Researcher: The target is bacterial flavoredoxin: MTVDKIPDEAIVIRGGRNRPEDIERGFGTHPSGVTGISVESAIGLSIEQLAAKIPHGQIGVTSVGAVRASGGDVIRTSGRSPSHATLTGLTPQQISSLLTPTIANPAKAN

The starting nanobody, numbered sequentially along its chain, is: QVQLQESGGGLVQAGGSLRLSCAASGNTSSIYAMGWYRQAPGKEREFVAAIFWNDGTVYADSVKGRFTISRDNAKNTVYLQMNSLKPEDTAVYYCASLNTGYWGQGTQVTVSS

Modeller: All structures and binding effects discussed here are inferred by computation, not observed in experiments.

Researcher: How is binding affected by Thr28Ile/Ala33Pro/Asn54Leu in the nanobody?

Modeller: Very negatively, by prediction. Binder Thr28 and Ala33 in CDR1 have no stable target contact beforehand, and Asn54 in CDR2 only grazes target Ile11. The mutant cannot be placed reliably, so contacts don't explain the loss. Proline might distort CDR1, but no mutation is isolated. The starting design remains the incumbent.

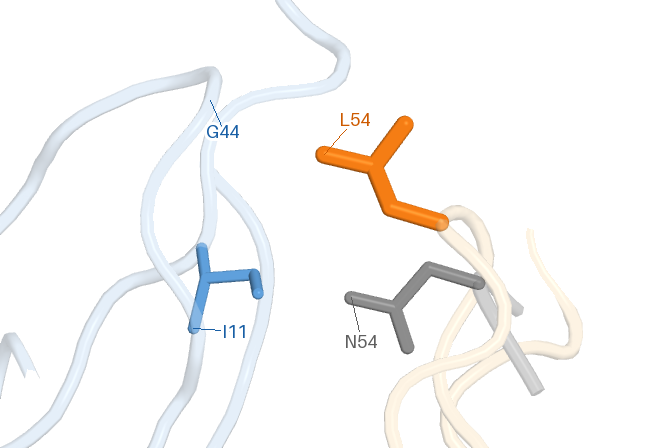
Asn54Leu is shown with target Ile11 and Gly44, with the old side chain gray, the new one orange and target residues blue. The close-ups each come from a single predicted structure, whose polar contacts are dashed; the description keeps to bonds found in a majority of the models.

Researcher: Does Tyr32Thr/Phe52Leu compromise recognition of the target?

Modeller: No, predicted recognition improves greatly. In CDR1, Thr32 gives up tyrosine's faint contacts with target Ser63, Gly65 and Ala66. In CDR2, Phe52 lies against target Ile47, Val61 and Ile103, whereas leucine meets Ile11 and Ile47. Binder Ile31 also gains target Asp8, and binder Trp53 gains Glu9. The smaller side chains may let both loops settle closer. This mutant becomes the incumbent.

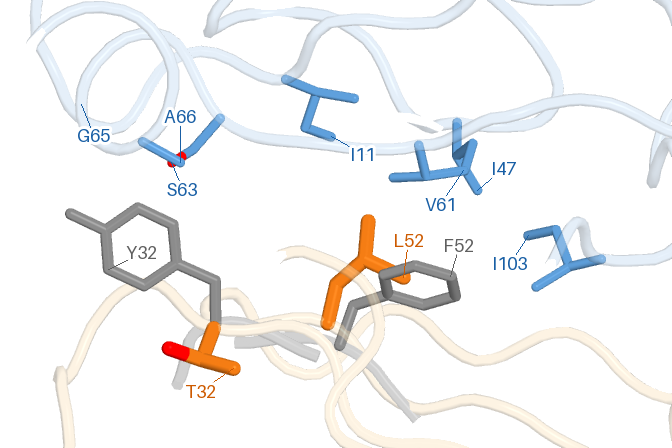
Phe52Leu and Tyr32Thr are shown with target Ile11, Ile47, Val61, Ser63, Gly65, Ala66 and Ile103.

Researcher: Predict the consequence of Ile31Asn/Leu98His/Asn99Asp for target engagement.

Modeller: Probably much weaker engagement. In the incumbent, binder Ile31 rests on target Asp8, Glu9 and Gly65. In CDR3, binder Leu98 skims the surface around target Pro101, and binder Asn99 meets target Thr62 and Ala66. No dependable complex emerges for the mutant. Added polarity and charge may be costly to bury here. The incumbent stays.

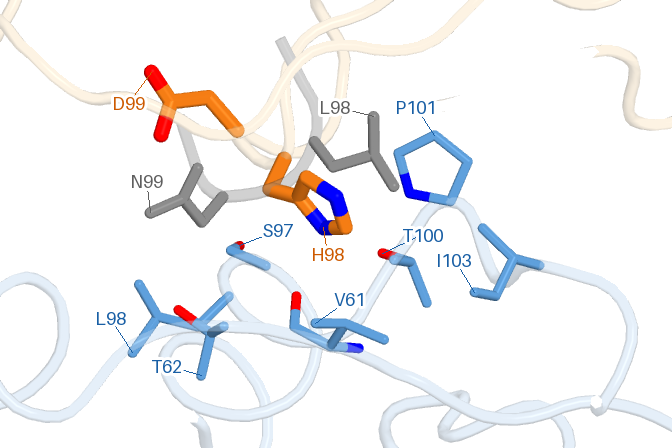
Leu98His and Asn99Asp are shown with target Val61, Thr62, Ser97, Leu98, Thr100, Pro101 and Ile103.

Researcher: Gain, loss or no change from Ile31Pro/Ala50Val/Leu98Pro?

Modeller: A predicted gain. Pro31 trades isoleucine's contacts with target Asp8, Glu9 and Gly65 for packing and a backbone hydrogen bond with Ser63. Val50 sits against target Ile103, which alanine hardly reaches, while binder Pro98, like leucine, makes only light contacts. Binder Ser30 gains target Gly65 and Ala66, and binder Tyr37 hydrogen-bonds to the target's Pro101 backbone, though binder Trp53 loses its packing with Glu9. Stiffer loops and better hydrophobic filling may both contribute. All three mutations carry forward.

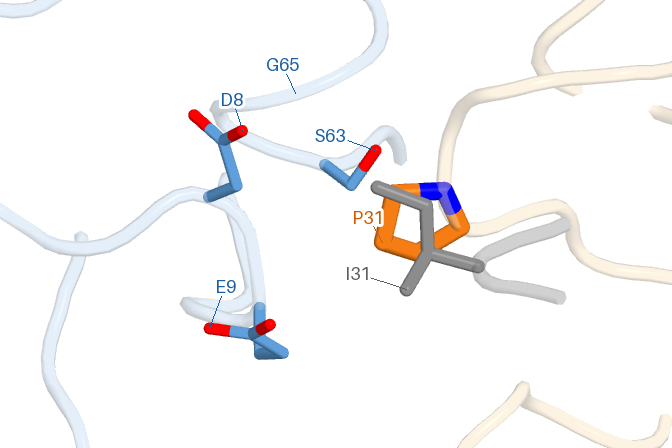
Ile31Pro is shown with target Asp8, Glu9, Ser63 and Gly65.

Researcher: Rate Pro31Ala/Val58Phe for its effect on binding.

Modeller: Very harmful, most likely. Ala31 keeps the backbone hydrogen bond to target Ser63 but loses the packing, and binder Ser30 leaves target Gly65 and Ala66. In CDR2, Phe58 retains target Ala104 and Pro106 but loses valine's contact with Ile103, so the larger side chain reaches less of that loop. Neither mutation is kept.

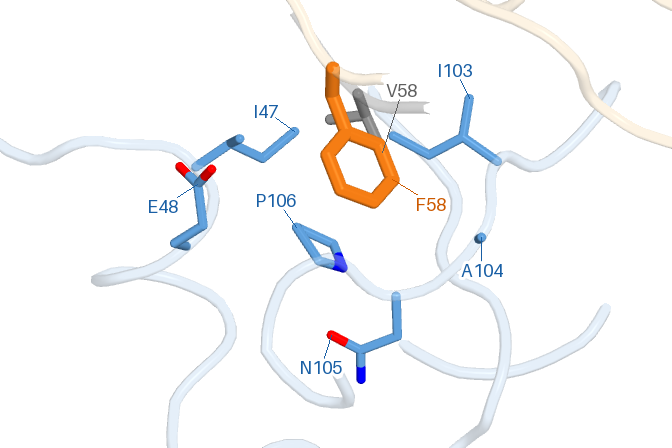
Val58Phe is shown with target Ile47, Glu48, Ile103, Ala104, Asn105 and Pro106.

Researcher: True or false: Ser30Ile/Asn99Tyr/Gly101Pro would outperform the incumbent in binding.

Modeller: False, it is expected to underperform badly. Ile30 loses serine's contacts with target Gly65 and Ala66, and binder Pro31 no longer nestles against Ser63. Tyr99 swaps target Thr62 for target Ala66 and Leu98. Proline at binder position 101 loses glycine's slight touch on target Ser97 and may restrict CDR3 unfavorably. The incumbent holds.

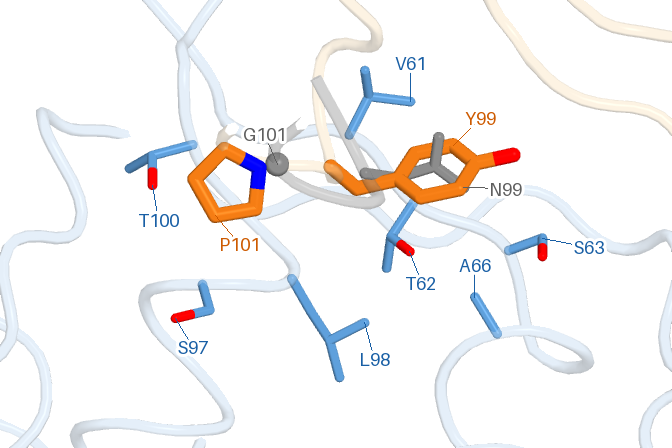
Asn99Tyr and Gly101Pro are shown with target Val61, Thr62, Ser63, Ala66, Ser97, Leu98 and Thr100.

Researcher: How is binding affected by Pro31Asn/Val50Ala/Leu52Ile?

Modeller: Negatively, by a wide predicted margin. Asn31 contacts target Glu9 and Ser63, but its hydrogen bond goes to the Asp8 backbone instead of Ser63. Ala50 scarcely reaches target Ile103, and Ile52 keeps target Ile11 but loses Ile47. Binder Ser30 loses its packing, and Tyr37 its bond to target Pro101. Binder Asn99 adds a backbone hydrogen bond to target Thr62, but the new bonds apparently cannot repay these losses. Nothing carries forward.

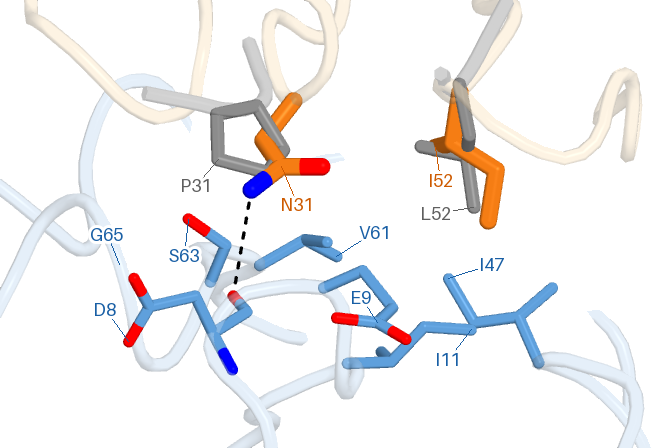
Pro31Asn and Leu52Ile are shown with target Asp8, Glu9, Ile11, Ile47, Val61, Ser63 and Gly65.

Researcher: Does Pro31Leu/Asn54Phe compromise recognition?

Modeller: Yes, modelled recognition is compromised. Leu31 lies against target Asp8, Glu9 and Ser63 without proline's backbone hydrogen bond. Phe54 makes fuller contact with target Ile11 than asparagine does, but binder Leu52 loses that same residue, and binder Ser30 loses Gly65 and Ala66. The new hydrophobic contact seems merely to replace an existing one. The incumbent stays.

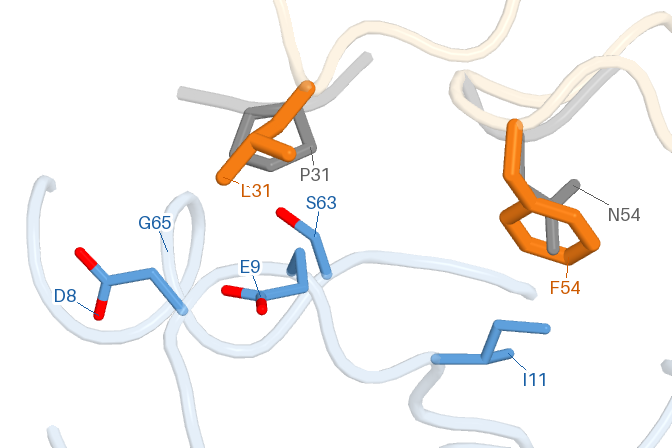
Pro31Leu and Asn54Phe are shown with target Asp8, Glu9, Ile11, Ser63 and Gly65.

Researcher: Predict what Pro31Leu/Asn54Glu/Tyr59Arg does to engagement.

Modeller: It probably weakens it greatly. Leu31 and Glu54 make no lasting contact, giving up target Ser63 and Ile11 respectively, while Arg59 brushes target Ala104 as tyrosine does. Binder Ser30 and Leu52 suffer the same losses as in the previous mutant. Since both mutants carry Leu31, the steeper fall points to positions 54 and 59, perhaps because glutamate suits the target's nonpolar Ile11 poorly. The incumbent is unchanged.

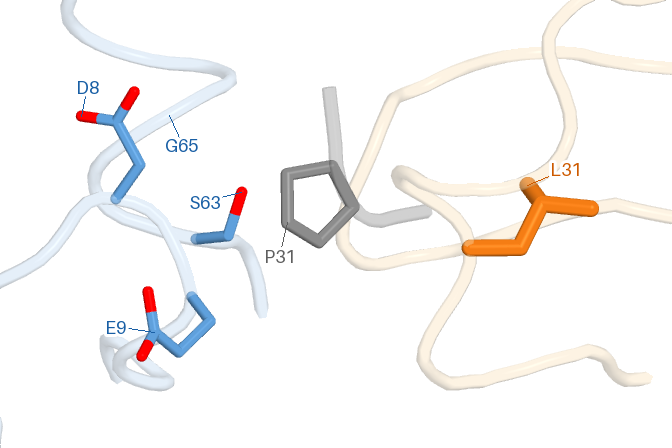
Pro31Leu is shown with target Asp8, Glu9, Ser63 and Gly65.

Researcher: Gain, loss or no change from Trp53Ile/Pro98Leu?

Modeller: A large computed loss. Binder Trp53 covers target Ile11, Thr62 and Ser63 and hydrogen-bonds to the Glu9 backbone. Isoleucine, lacking the broad ring and its NH donor, only grazes Glu9 and Ile11. The nanobody shifts, with its Leu98 against target Pro101 and its Val58 reaching Ile47, while its Ser30 packing and Pro31 hydrogen bond disappear. Tryptophan may help anchor the incumbent, which stays.

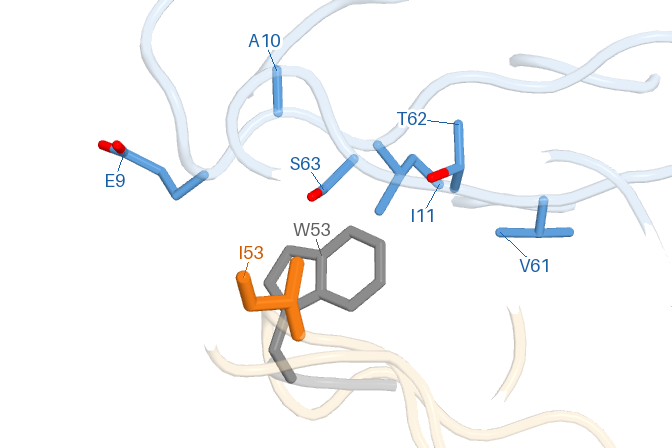
Trp53Ile is shown with target Glu9, Ala10, Ile11, Val61, Thr62 and Ser63.

Researcher: Rate Ser30Met/Val50Ile as a change to binding.

Modeller: Harmful, the prediction says. Met30 keeps target Gly65 and Ala66 and adds Ala69 on the same helix, while Ile50 meets target Ile103 just as valine does. The contacts don't account for the decline. The incumbent keeps serine and valine.

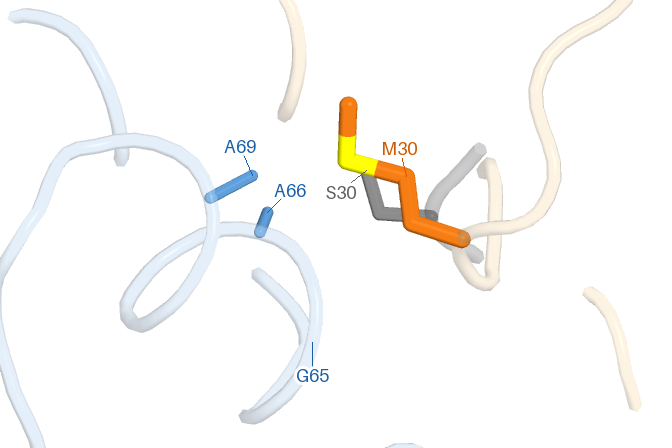
Ser30Met is shown with target Gly65, Ala66 and Ala69.

Researcher: True or false: Ser30Tyr/Asn99Met would bind better than the incumbent.

Modeller: False, it is predicted to underperform. Tyr30 adds target Ala69 to serine's contacts, Met99 adds target Ser63 to Thr62, and binder Pro31 gains Asp8. However, framework Asp61 loses its packing against target Asn110. Extra bulk in the loops might disturb the fit elsewhere, and neither mutation is retained.

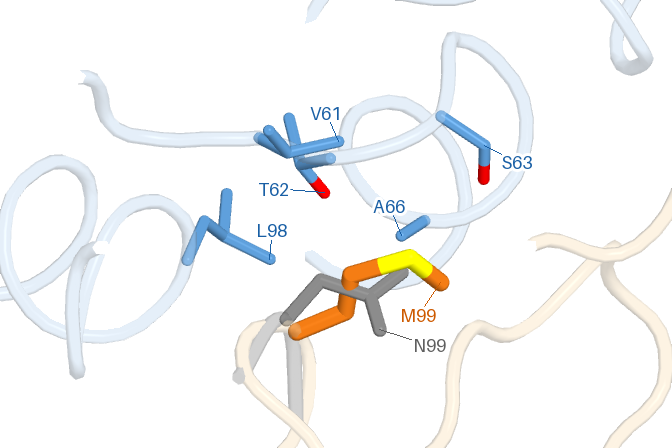
Asn99Met is shown with target Val61, Thr62, Ser63, Ala66 and Leu98.

Researcher: How does binding respond to Val50Phe/Asn99Tyr/Gly101Gln?

Modeller: Very negatively, as modelled. The incumbent's Val50 contacts target Ile103, its Asn99 contacts Thr62, and its Gly101 lightly touches Ser97. All three replacements are larger, so crowding is plausible, but the mutant has no trustworthy bound arrangement to confirm that. The incumbent stands.

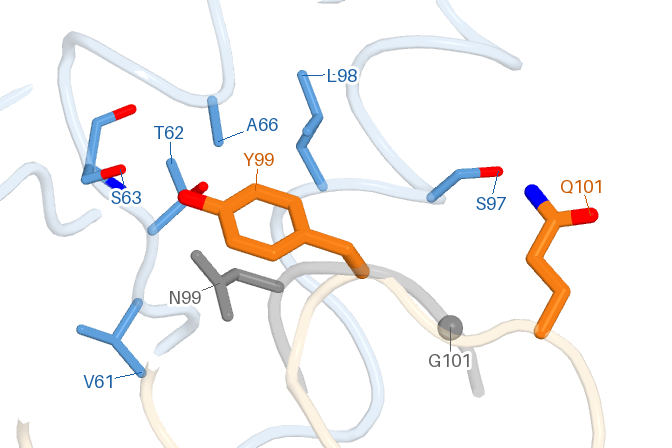
Asn99Tyr and Gly101Gln are overlaid on the incumbent's complex, with target Val61, Thr62, Ser63, Ala66, Ser97 and Leu98.

Researcher: Does Pro31Ile/Trp53Val/Pro98Leu compromise recognition of the target?

Modeller: Yes, severely, by prediction. Ile31 and Val53 hold no stable contacts, forfeiting their predecessors' packing and hydrogen bonds to target Ser63 and Glu9. Binder Ser30 leaves the target helix, and binder Leu52 loses Ile11. New contacts from binder Leu98 to target Pro101, Thr32 to target Ser63 and Asn99 to target Ala66 apparently cannot compensate. The incumbent remains.

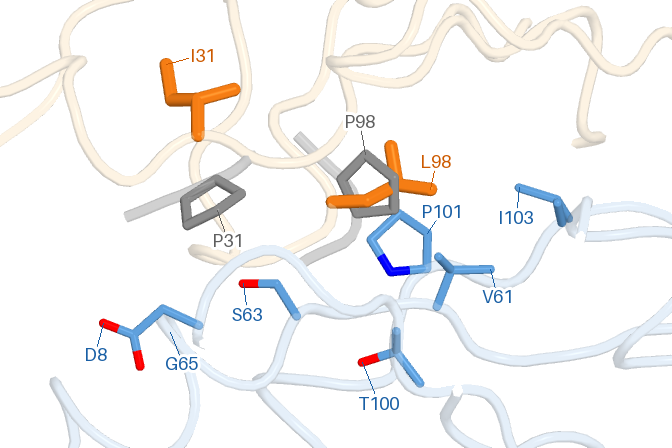
Pro98Leu and Pro31Ile are shown with target Asp8, Val61, Ser63, Gly65, Thr100, Pro101 and Ile103.

Researcher: Predict the consequence of Val50Gly/Trp53Phe/Tyr59Ser for engagement.

Modeller: Probably far weaker engagement. The mutant's position on the target is unresolved, so only the old contacts guide us. Glycine removes the side chain that meets target Ile103, phenylalanine lacks tryptophan's ring NH for bonding to target Glu9, and serine shortens a residue that just reaches target Ala104. Any of these could contribute, and none is kept.

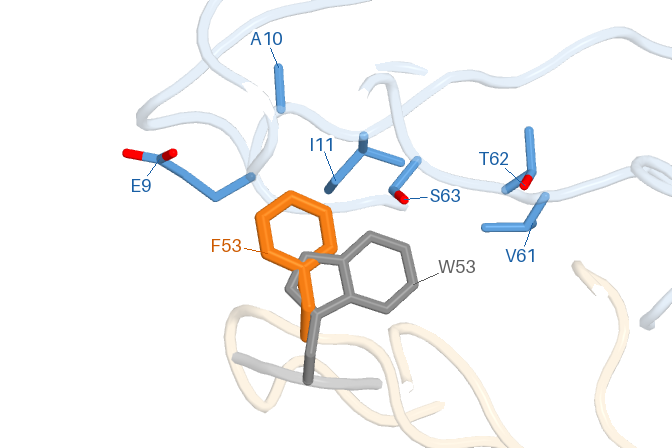
Trp53Phe is shown with target Glu9, Ala10, Ile11, Val61, Thr62 and Ser63.

Researcher: Gain, loss or no change from Leu52Val/Asn99Leu?

Modeller: A large predicted loss, with no reliable picture of the new contacts. Valine may be too short to span target Ile11 and Ile47 as binder Leu52 does. Leucine at binder position 99 removes a polar amide beside target Thr62, which could also matter. The incumbent stays.

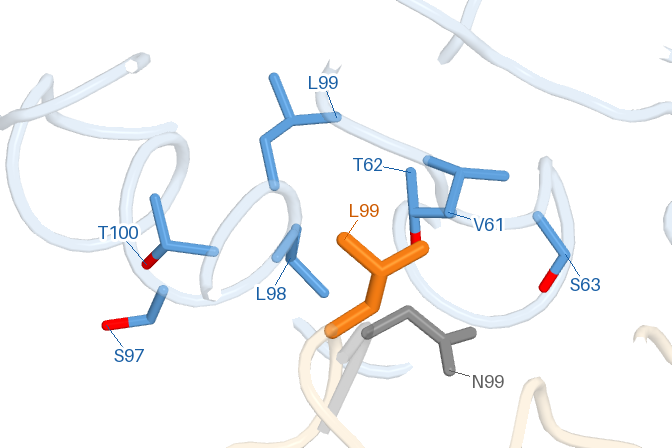
Asn99Leu is overlaid on the incumbent's complex, with target Val61, Thr62, Ser63, Ser97, Leu98, Leu99 and Thr100.

Researcher: True or false: Leu52Phe/Pro98Trp would outperform the incumbent.

Modeller: False, it is expected to bind far less well. Phenylalanine returns where binder Leu52 bridges target Ile11 and Ile47. Tryptophan replaces a compact proline that skims target Val61 and the stretch from Ser97 to Pro101. The rings may not fit, though the mutant cannot be placed with enough certainty to tell. Neither is adopted.

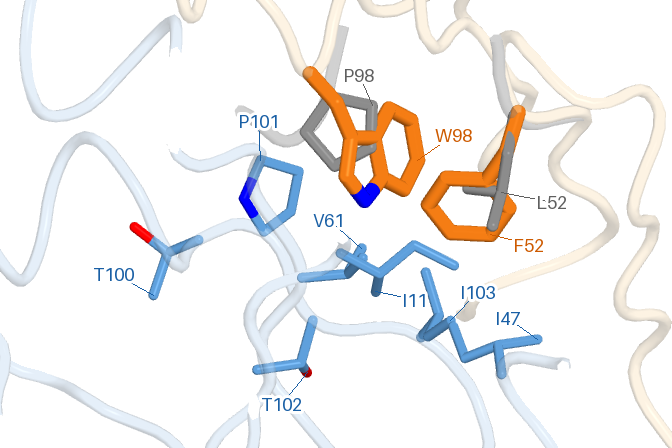
Pro98Trp and Leu52Phe are overlaid on the incumbent's complex, with target Ile11, Ile47, Val61, Thr100, Pro101, Thr102 and Ile103.

Researcher: Which design is best overall?

Modeller: Ile31Pro/Tyr32Thr/Ala50Val/Phe52Leu/Leu98Pro, which is predicted to bind far better than the start and has a confidently modelled interface: QVQLQESGGGLVQAGGSLRLSCAASGNTSSPTAMGWYRQAPGKEREFVAVILWNDGTVYADSVKGRFTISRDNAKNTVYLQMNSLKPEDTAVYYCASPNTGYWGQGTQVTVSS

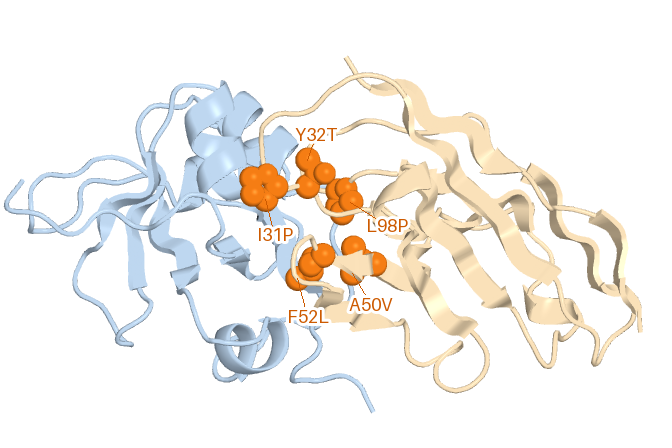
The whole final complex is shown with the target pale blue, the binder pale orange and side chains that differ from the start as orange spheres.

Researcher: What does this target want from a binder?

Modeller: The predictions favor moderately sized aliphatic side chains in CDR2: Val50 and Val58 on target Ile103, and Leu52 across target Ile11 and Ile47. Beside them, binder Trp53 supplies a broad ring and a hydrogen bond to the target's Glu9 backbone. They also favor compact residues in the other loops: Ser30 against the target helix, Pro31 on target Ser63 and Asn99 on target Thr62, along with Thr32 and Pro98. Framework Tyr37, Phe47, Asp61 and Trp103 engage the target loop from Pro101 to Asn110, although no mutant tests them.

The predictions disfavor mutants that replace binder Pro31, shrink Trp53, resize Val50 or add bulk at binder positions 30, 58, 98, 99 and 101. Because the mutations come in groups, each single-position preference is an inference. Overall, they favor preserving the fit of the loops together over reaching additional target residues.